# Fitting a nanobody to a phage envelope protein

A binder at this site had to pack against aromatic and aliphatic side chains interspersed with acids, amides and exposed backbone. Burying the oily groups is favorable, but any polar group covered along with them needs a partner to replace the water it loses.

The target was a phage envelope protein from Flavobacteriaceae, possibly a single domain of it: MFTIEQIKEAHAKVQTGADFPNYIQDLIILGVKGYDTFINDGHVEYYGVNNYVVTSDEKYDVITVAPTANKERFIEFLVQHQEGQTDYLTFCNQAAQCGIAKWRVDIIEMTCTYLDQEEHEILIEKIPD

The starting binder was a nanobody: QVQLQESGGGLVAAGGSLRLSCAASGNVSDILITGWYRQAPGKERELVASISRSDYIKYADSVKGRFTISRDNAKNTVYLAMASLKPEDTAVYYCAAATRRFGDFPVRSERDFDYWGQGTQVTVSS

Predicted complex (target, then binder):
Amino acid sequence: MFTIEQIKEAHAKVQTGADFPNYIQDLIILGVKGYDTFINDGHVEYYGVNNYVVTSDEKYDVITVAPTANKERFIEFLVQHQEGQTDYLTFCNQAAQCGIAKWRVDIIEMTCTYLDQEEHEILIEKIPD
Amino acid sequence: QVQLQESGGGLVAAGGSLRLSCAASGNVSDILITGWYRQAPGKERELVASISRSDYIKYADSVKGRFTISRDNAKNTVYLAMASLKPEDTAVYYCAAATRRFGDFPVRSERDFDYWGQGTQVTVSS
């Protein structure tokens, strides 16, 4: 069973977006099937088989997630972030303003899904292999 | 897959101008950033200019005010207009593309550019 320490070791090797495939490979080797990143405080839940879950610490003080999603505005902020225009906390605040409560990486399907507070799928991206 | 083809290089006198073109083909909708890199003999490759899908533009300090990057989406072509050329601009110029990223893995460096052209020589004589 994987631990938060093993995941932290894998994540410490990440410097840029190009490191993502190696990071995903490390997670696969650990038995991670996916993870949810929560916008309100930045903690991450990593899940494996048989409902196994480990949870990271919070990364920042709680921010308020808007009650209603704004998909088109979120896409604008997401593209700006993917282009490297914003840092992580700025992106998380922008996502919160747009009503995004979490994003889910599914390693089996290779998707990143952005979800509102009611678990509606606001945007699904295919992760490049 | 994305393919990139540079053109427009050549020999020019100092103070002159050139315009480089980078035509993209294949899965062009995957391109997030197109950039121009250059490498002079014996030097490391460096970013010259880049333009993103959202029209976010970056220039190296050494070329600001002299070079202009632009894009024609109908032709899937990115241009680098180079003016007031100096001998130190002599290099092979490469077009490069970074494709879509997601979440907390944004484009940050040259390592994030997945596709590269063959390069075009620019030589500036004094």

Residues are numbered sequentially along each chain, without an antibody numbering scheme. All structures and binding effects here came from computation rather than measurement.

The nanobody's CDR1 and CDR2 loops lay against target Gln82, Glu83 and Gln85, while CDR3 spread across the neighboring helices and strands. Each variant was made from the running best and compared with it. All mutations were in the binder.

## Variant 1

Ser52 to Phe, Tyr56 to Trp and Phe105 to His made predicted binding much weaker. Position 52 lost its hydrogen bond to target Glu83, although Trp56 still rested on target Gln85. Phe105 had packed against target Val14, Gly17, Phe20 and Tyr23, but histidine kept only Phe20. Its smaller, polar ring probably suited this hydrophobic patch poorly, though the mutations were not tested separately.

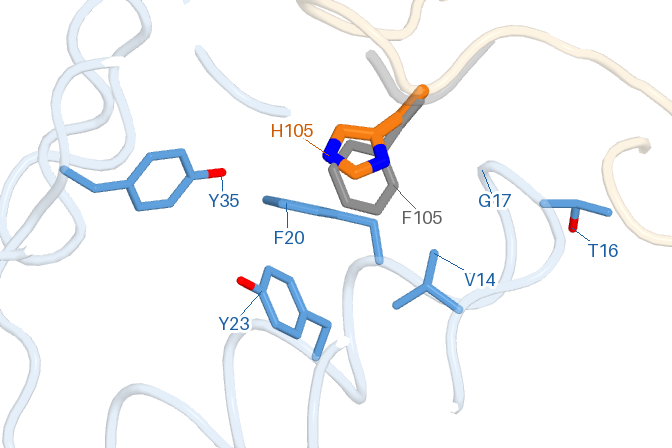
Phe105 to His near target Val14, Phe20 and Tyr23, with the old side chain gray, the new one orange and target residues blue. Dashes in these pictures mark polar contacts in a single prediction; the discussion ignores those that don't recur across predictions.

## Variant 2

Phe105 to Trp was expected to enhance affinity, and it gave the new running best. Tryptophan met the same target residues as phenylalanine, presumably burying more hydrophobic surface with its larger ring. It prevailed despite the loss of backbone hydrogen bonds from binder Arg101 and Pro106.

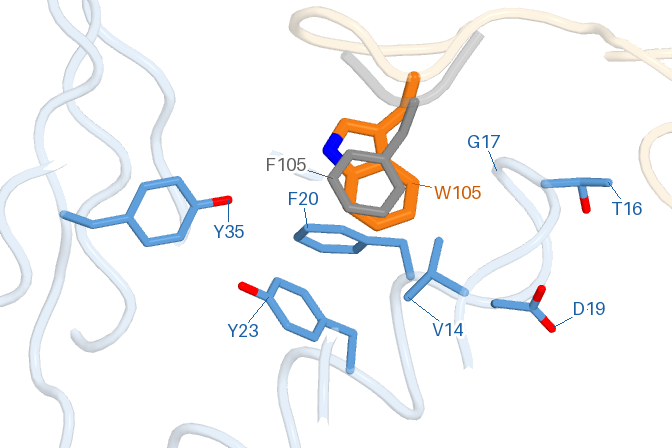
Phe105 to Trp beside target Val14, Gly17, Phe20 and Tyr23.

## Variant 3

Arg100 to Trp left predicted binding essentially unchanged and was not kept. Arginine had only grazed target Lys126 and Pro128, whereas tryptophan lay against Leu78, Val79 and Gln82 and hydrogen-bonded to Glu125. Binder Arg101 stopped packing against target Gln82, but the contacts did not clearly explain the lack of gain.

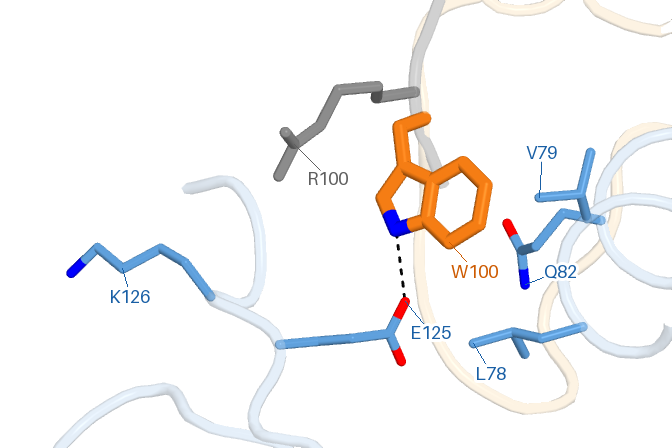
Arg100 to Trp near target Leu78, Val79, Gln82 and Glu125.

## Variant 4

With Ser52 to Met, Phe102 to Leu and Arg111 to Asn, the design came out far behind in the prediction. Phe102 had occupied a largely hydrophobic patch formed by target Phe20, Cys112, Glu125, Ile127 and Pro128, which leucine hardly reached. Met52 lost the hydrogen bond to target Glu83, and neutral Asn111 lost the salt bridge to target Asp19. The binder shifted, and any of these losses could have contributed.

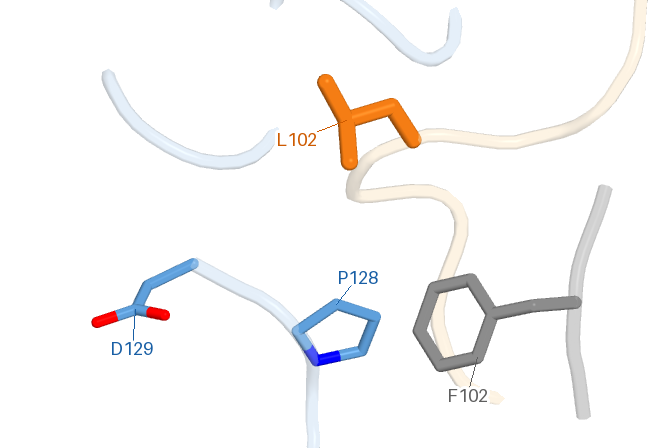
Phe102 to Leu near target Pro128 and Asp129, with the old binder laid onto the new pose.

## Variant 5

Pro106 to Asn sharply weakened predicted binding. Proline had nestled against target His81 and Gln82, while asparagine only brushed Tyr88. The binder moved, and its Phe102 lost contact with target Cys112 and Glu125. Proline may have helped position the loop, with asparagine offering no compensating interaction.

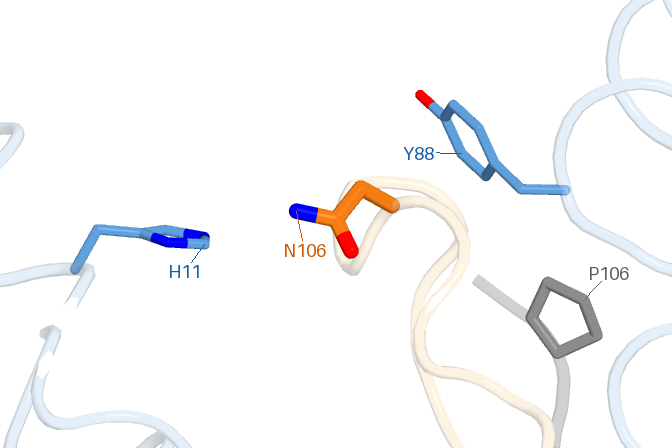
Pro106 to Asn near target His11 and Tyr88, with the old binder laid onto the new pose.

## Variant 6

Arg100 to Trp, Phe102 to Pro and Gly103 to Pro together strengthened predicted binding, and all were carried forward. Trp100 took over the patch vacated by Phe102 and hydrogen-bonded to target Glu125, while Pro102 kept contact with target Phe20. Binder Gly103 had made backbone hydrogen bonds to target Gln82, Tyr114 and Glu125. Proline instead bonded through its backbone to target His81 and packed against the aromatic Phe91, Trp103 and Tyr114.

Trp100 alone had brought no gain, so the mutations probably cooperated, with the prolines making room for it and stiffening the loop.

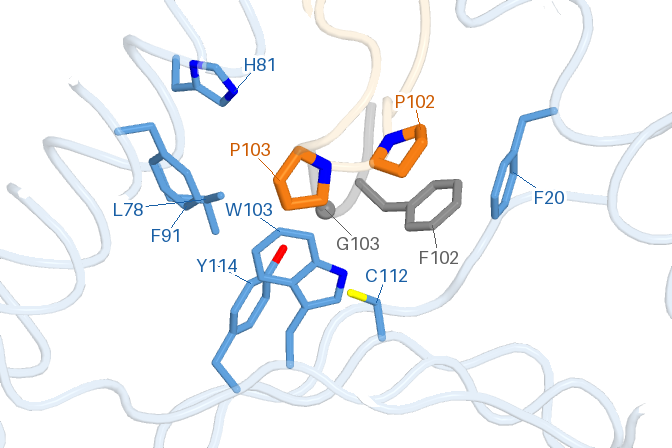
Gly103 to Pro and Phe102 to Pro among target Phe20, His81, Phe91, Trp103 and Tyr114.

## Variant 7

Pro106 to Gly was expected to reduce affinity. Glycine gave up the packing against target His81 and Gln82 and only skimmed Gly17, while binder Trp105 lost touch with target His11 and Thr16. Without a side chain, this position probably anchored the loop less well.

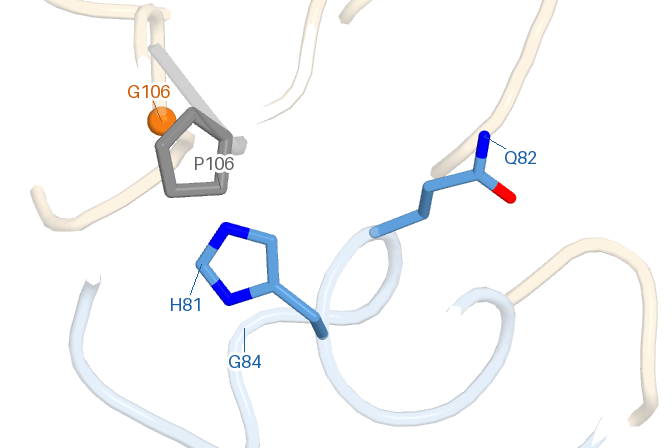
Pro106 to Gly beside target His81, Gln82 and Gly84.

## Variant 8

Arg101 to Leu, Pro103 to Asp and Arg111 to Glu fell far behind in the prediction. No reliable binding arrangement emerged, so new contacts could not be assigned. Arg101 had contacted target Gly17 and Gln82. In the earlier geometry, Asp103 would have put a charge among aromatic rings and Glu111 would have faced target Asp19, both plausibly costly.

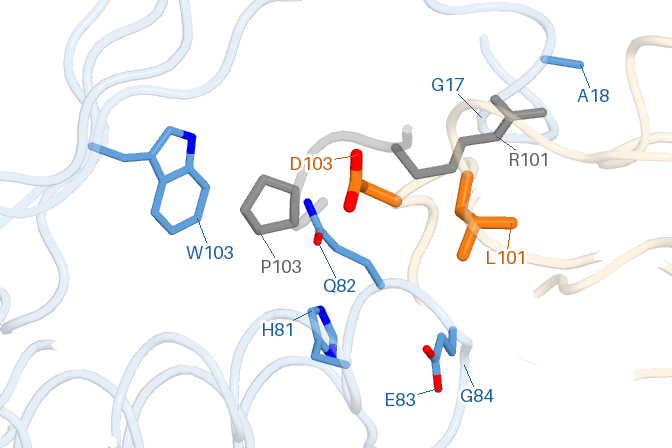
Pro103 to Asp and Arg101 to Leu near target Gly17, His81, Gln82 and Trp103, with the variant laid onto the earlier design's pose.

## Variant 9

Predicted binding was much weaker after Leu32 to Tyr, Ser54 to Ala and Asp112 to Ser. Ala54 lost serine's hydrogen bonds to target Glu83, and position 112 traded its bond to the backbone of target Gly17 for one to that of Glu83. Leu32 had touched target Gln82 and Glu83, whereas tyrosine kept Gln82 and hydrogen-bonded to Glu125. The binder sat differently, and its new bonds apparently did not repay those lost.

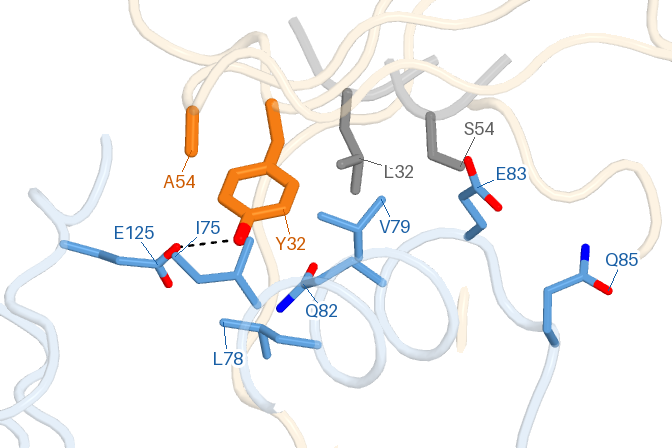
Leu32 to Tyr and Ser54 to Ala near target Ile75, Gln82, Glu83 and Glu125.

## Variant 10

Leu32 to Trp, Tyr56 to Trp and Arg101 to Gln were expected to reduce affinity greatly. Trp32 hydrogen-bonded to target Gln82, Trp56 moved from target Gln85 to Val79 and Glu83, and Gln101 lost the backbone bond to target Gln82. As the binder shifted, its unchanged Ser54 released target Glu83. The larger rings may have displaced CDR2.

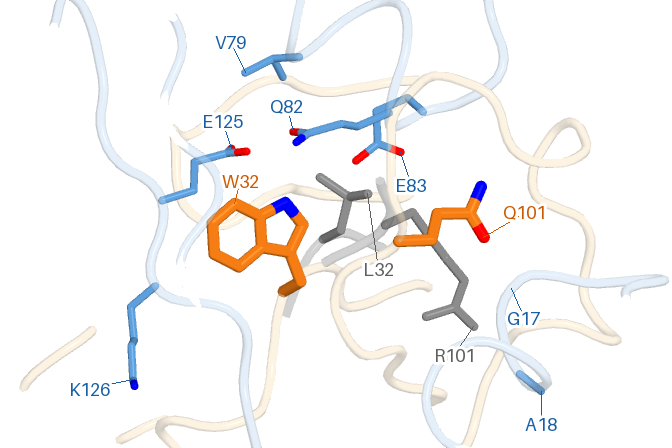
Leu32 to Trp and Arg101 to Gln near target Gly17, Gln82, Glu83 and Glu125.

## Variant 11

Arg111 to Ile made predicted binding far weaker. Isoleucine still packed against target Thr16 but could not form arginine's salt bridge with Asp19. Binder Trp100 also lost contact with target Phe20. This single mutation suggested that a long, positive side chain mattered beside the acid, and perhaps supported the rest of CDR3.

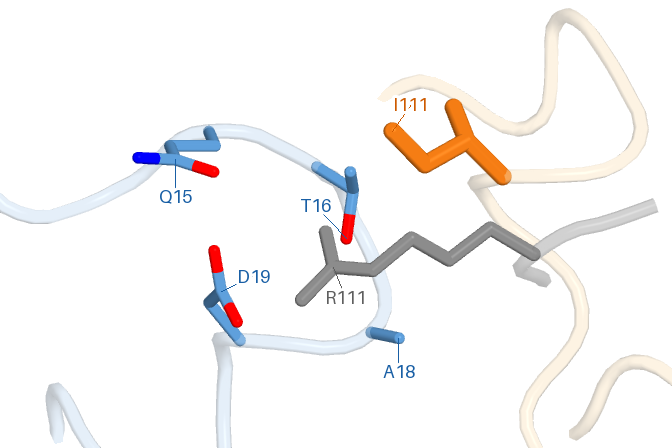
Arg111 to Ile beside target Thr16 and Asp19.

## Variant 12

The combination of Ser52 to Ile, Tyr56 to Ser and Pro102 to Tyr came out far behind in the prediction. Tyr102 reached beyond target Phe20 to Val105 and hydrogen-bonded to the target's Tyr35 and Trp103. However, Ser56 lost the packing against target Gln85, and both Ile52 and binder Ser54 lacked hydrogen bonds to target Glu83. Disruption of CDR2 may have outweighed the added CDR3 contacts.

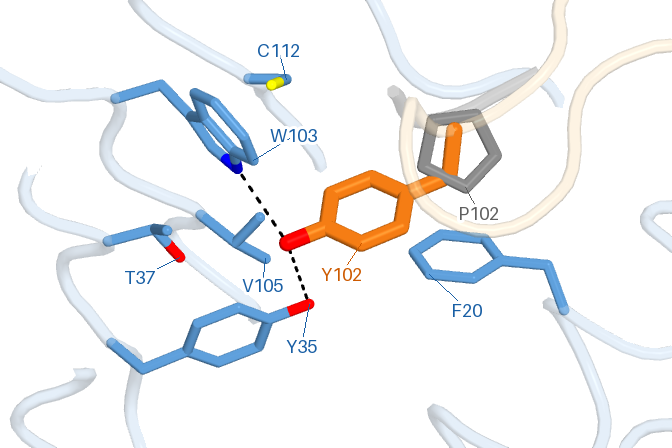
Pro102 to Tyr among target Phe20, Tyr35, Trp103 and Val105.

## Variant 13

Tyr56 to Ser, Trp105 to Val and Pro106 to Leu greatly weakened predicted binding. Of the broad target surface that binder Trp105 had covered, valine retained only Gly17. Leu106 kept target His81 but lost Gln82, and Ser56 scarcely reached target Gln85. Removing two aromatic rings probably sacrificed too much packing.

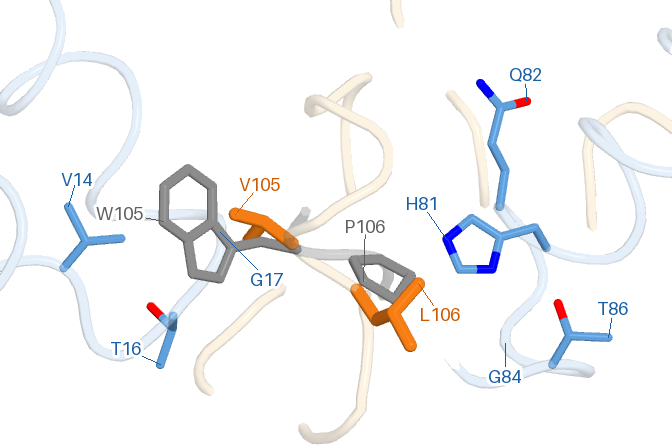
Trp105 to Val and Pro106 to Leu near target Val14, Gly17, His81 and Gln82.

## Variant 14

A large drop in affinity was predicted for Asp30 to Val, Pro102 to Ile and Asp112 to Gln. Val30 kept the contact with target Pro128, and Ile102 added target Cys112 to Phe20. Binder Gln112 lost the hydrogen bond to the backbone of target Gly17, and the binder shifted, breaking CDR2 bonds to target Glu83. Variant 9 had also shifted, hinting that Asp112 helped hold the binder in place.

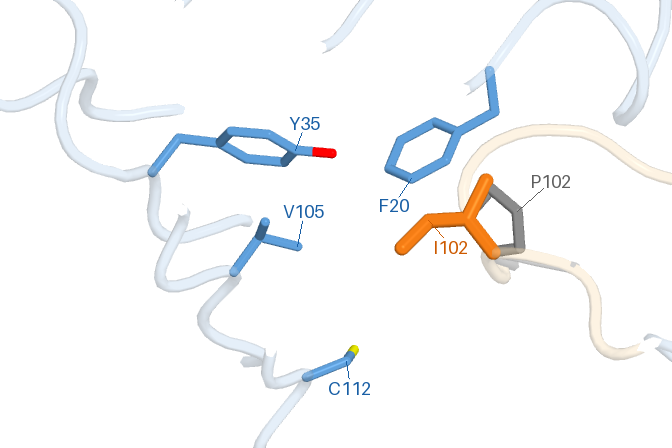
Pro102 to Ile near target Phe20, Tyr35, Val105 and Cys112.

## Variant 15

Ser52 to Gly, Asp104 to Glu and Pro106 to Glu came out ahead in the prediction and became the running best. Asp104 had only grazed target Tyr88, but the longer glutamate packed against it. Glu106 left target His81 and Gln82 to pack against Tyr88 and hydrogen-bond to its backbone, plausibly supplying an anchor that asparagine and glycine had not. Gly52 gave up the hydrogen bond to target Glu83, showing that it was dispensable here, while binder Tyr56 gained contact with that residue. No mutation could be credited alone.

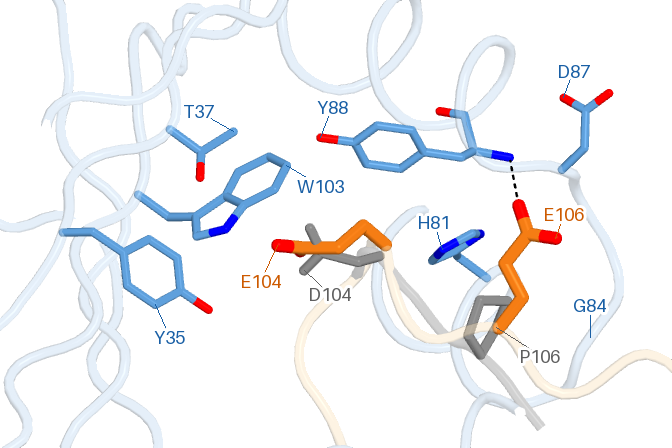
Pro106 to Glu and Asp104 to Glu near target His81, Asp87, Tyr88 and Trp103.

## The best design

Variant 15 was the overall best, with a confidently modelled interface and far stronger predicted binding than the starting nanobody. It carried Gly52, Trp100, Pro102, Pro103, Glu104, Trp105 and Glu106.

Its sequence was: QVQLQESGGGLVAAGGSLRLSCAASGNVSDILITGWYRQAPGKERELVASIGRSDYIKYADSVKGRFTISRDNAKNTVYLAMASLKPEDTAVYYCAAATWRPPEWEVRSERDFDYWGQGTQVTVSS

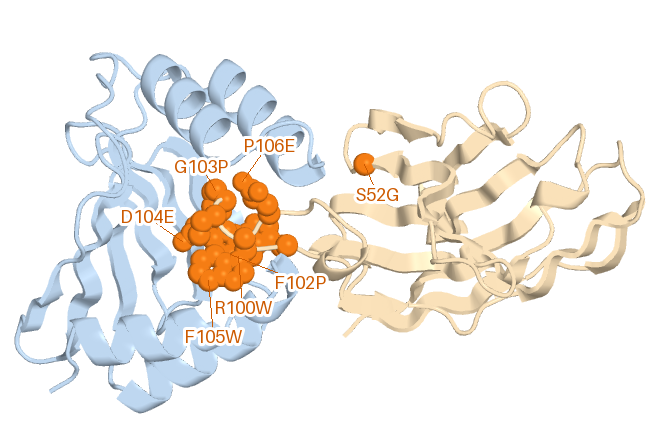
The final complex, with the target pale blue, the binder pale orange and side chains that differ from the start as orange spheres.

## What the target wants

The predictions favored large aromatic side chains in CDR3: Trp105 against target Val14, Phe20 and Tyr23, and Trp100 against target Phe20, Cys112, Ile127 and Pro128. Trp100 helped only alongside Pro102 and Pro103, the latter fitting among target aromatic rings. Position 106 appeared to need an anchor, either proline against target His81 and Gln82 or, together with Gly52 and Glu104, glutamate reaching target Tyr88.

Around this core, they favored keeping Ser54 bonded to target Glu83, Tyr56 against target Gln85 and Asp112 bonded to target Gly17. Arginine was preferred at 111, although in the final model it contacted target Thr16 without the Asp19 salt bridge.

The predictions disfavored isoleucine at 111 and asparagine or glycine at 106. Bulky residues at 32 or 52 and smaller ones at 105 also fared poorly, though only in combinations. Added contacts did not rescue variants that loosened CDR2's hold on target Glu83.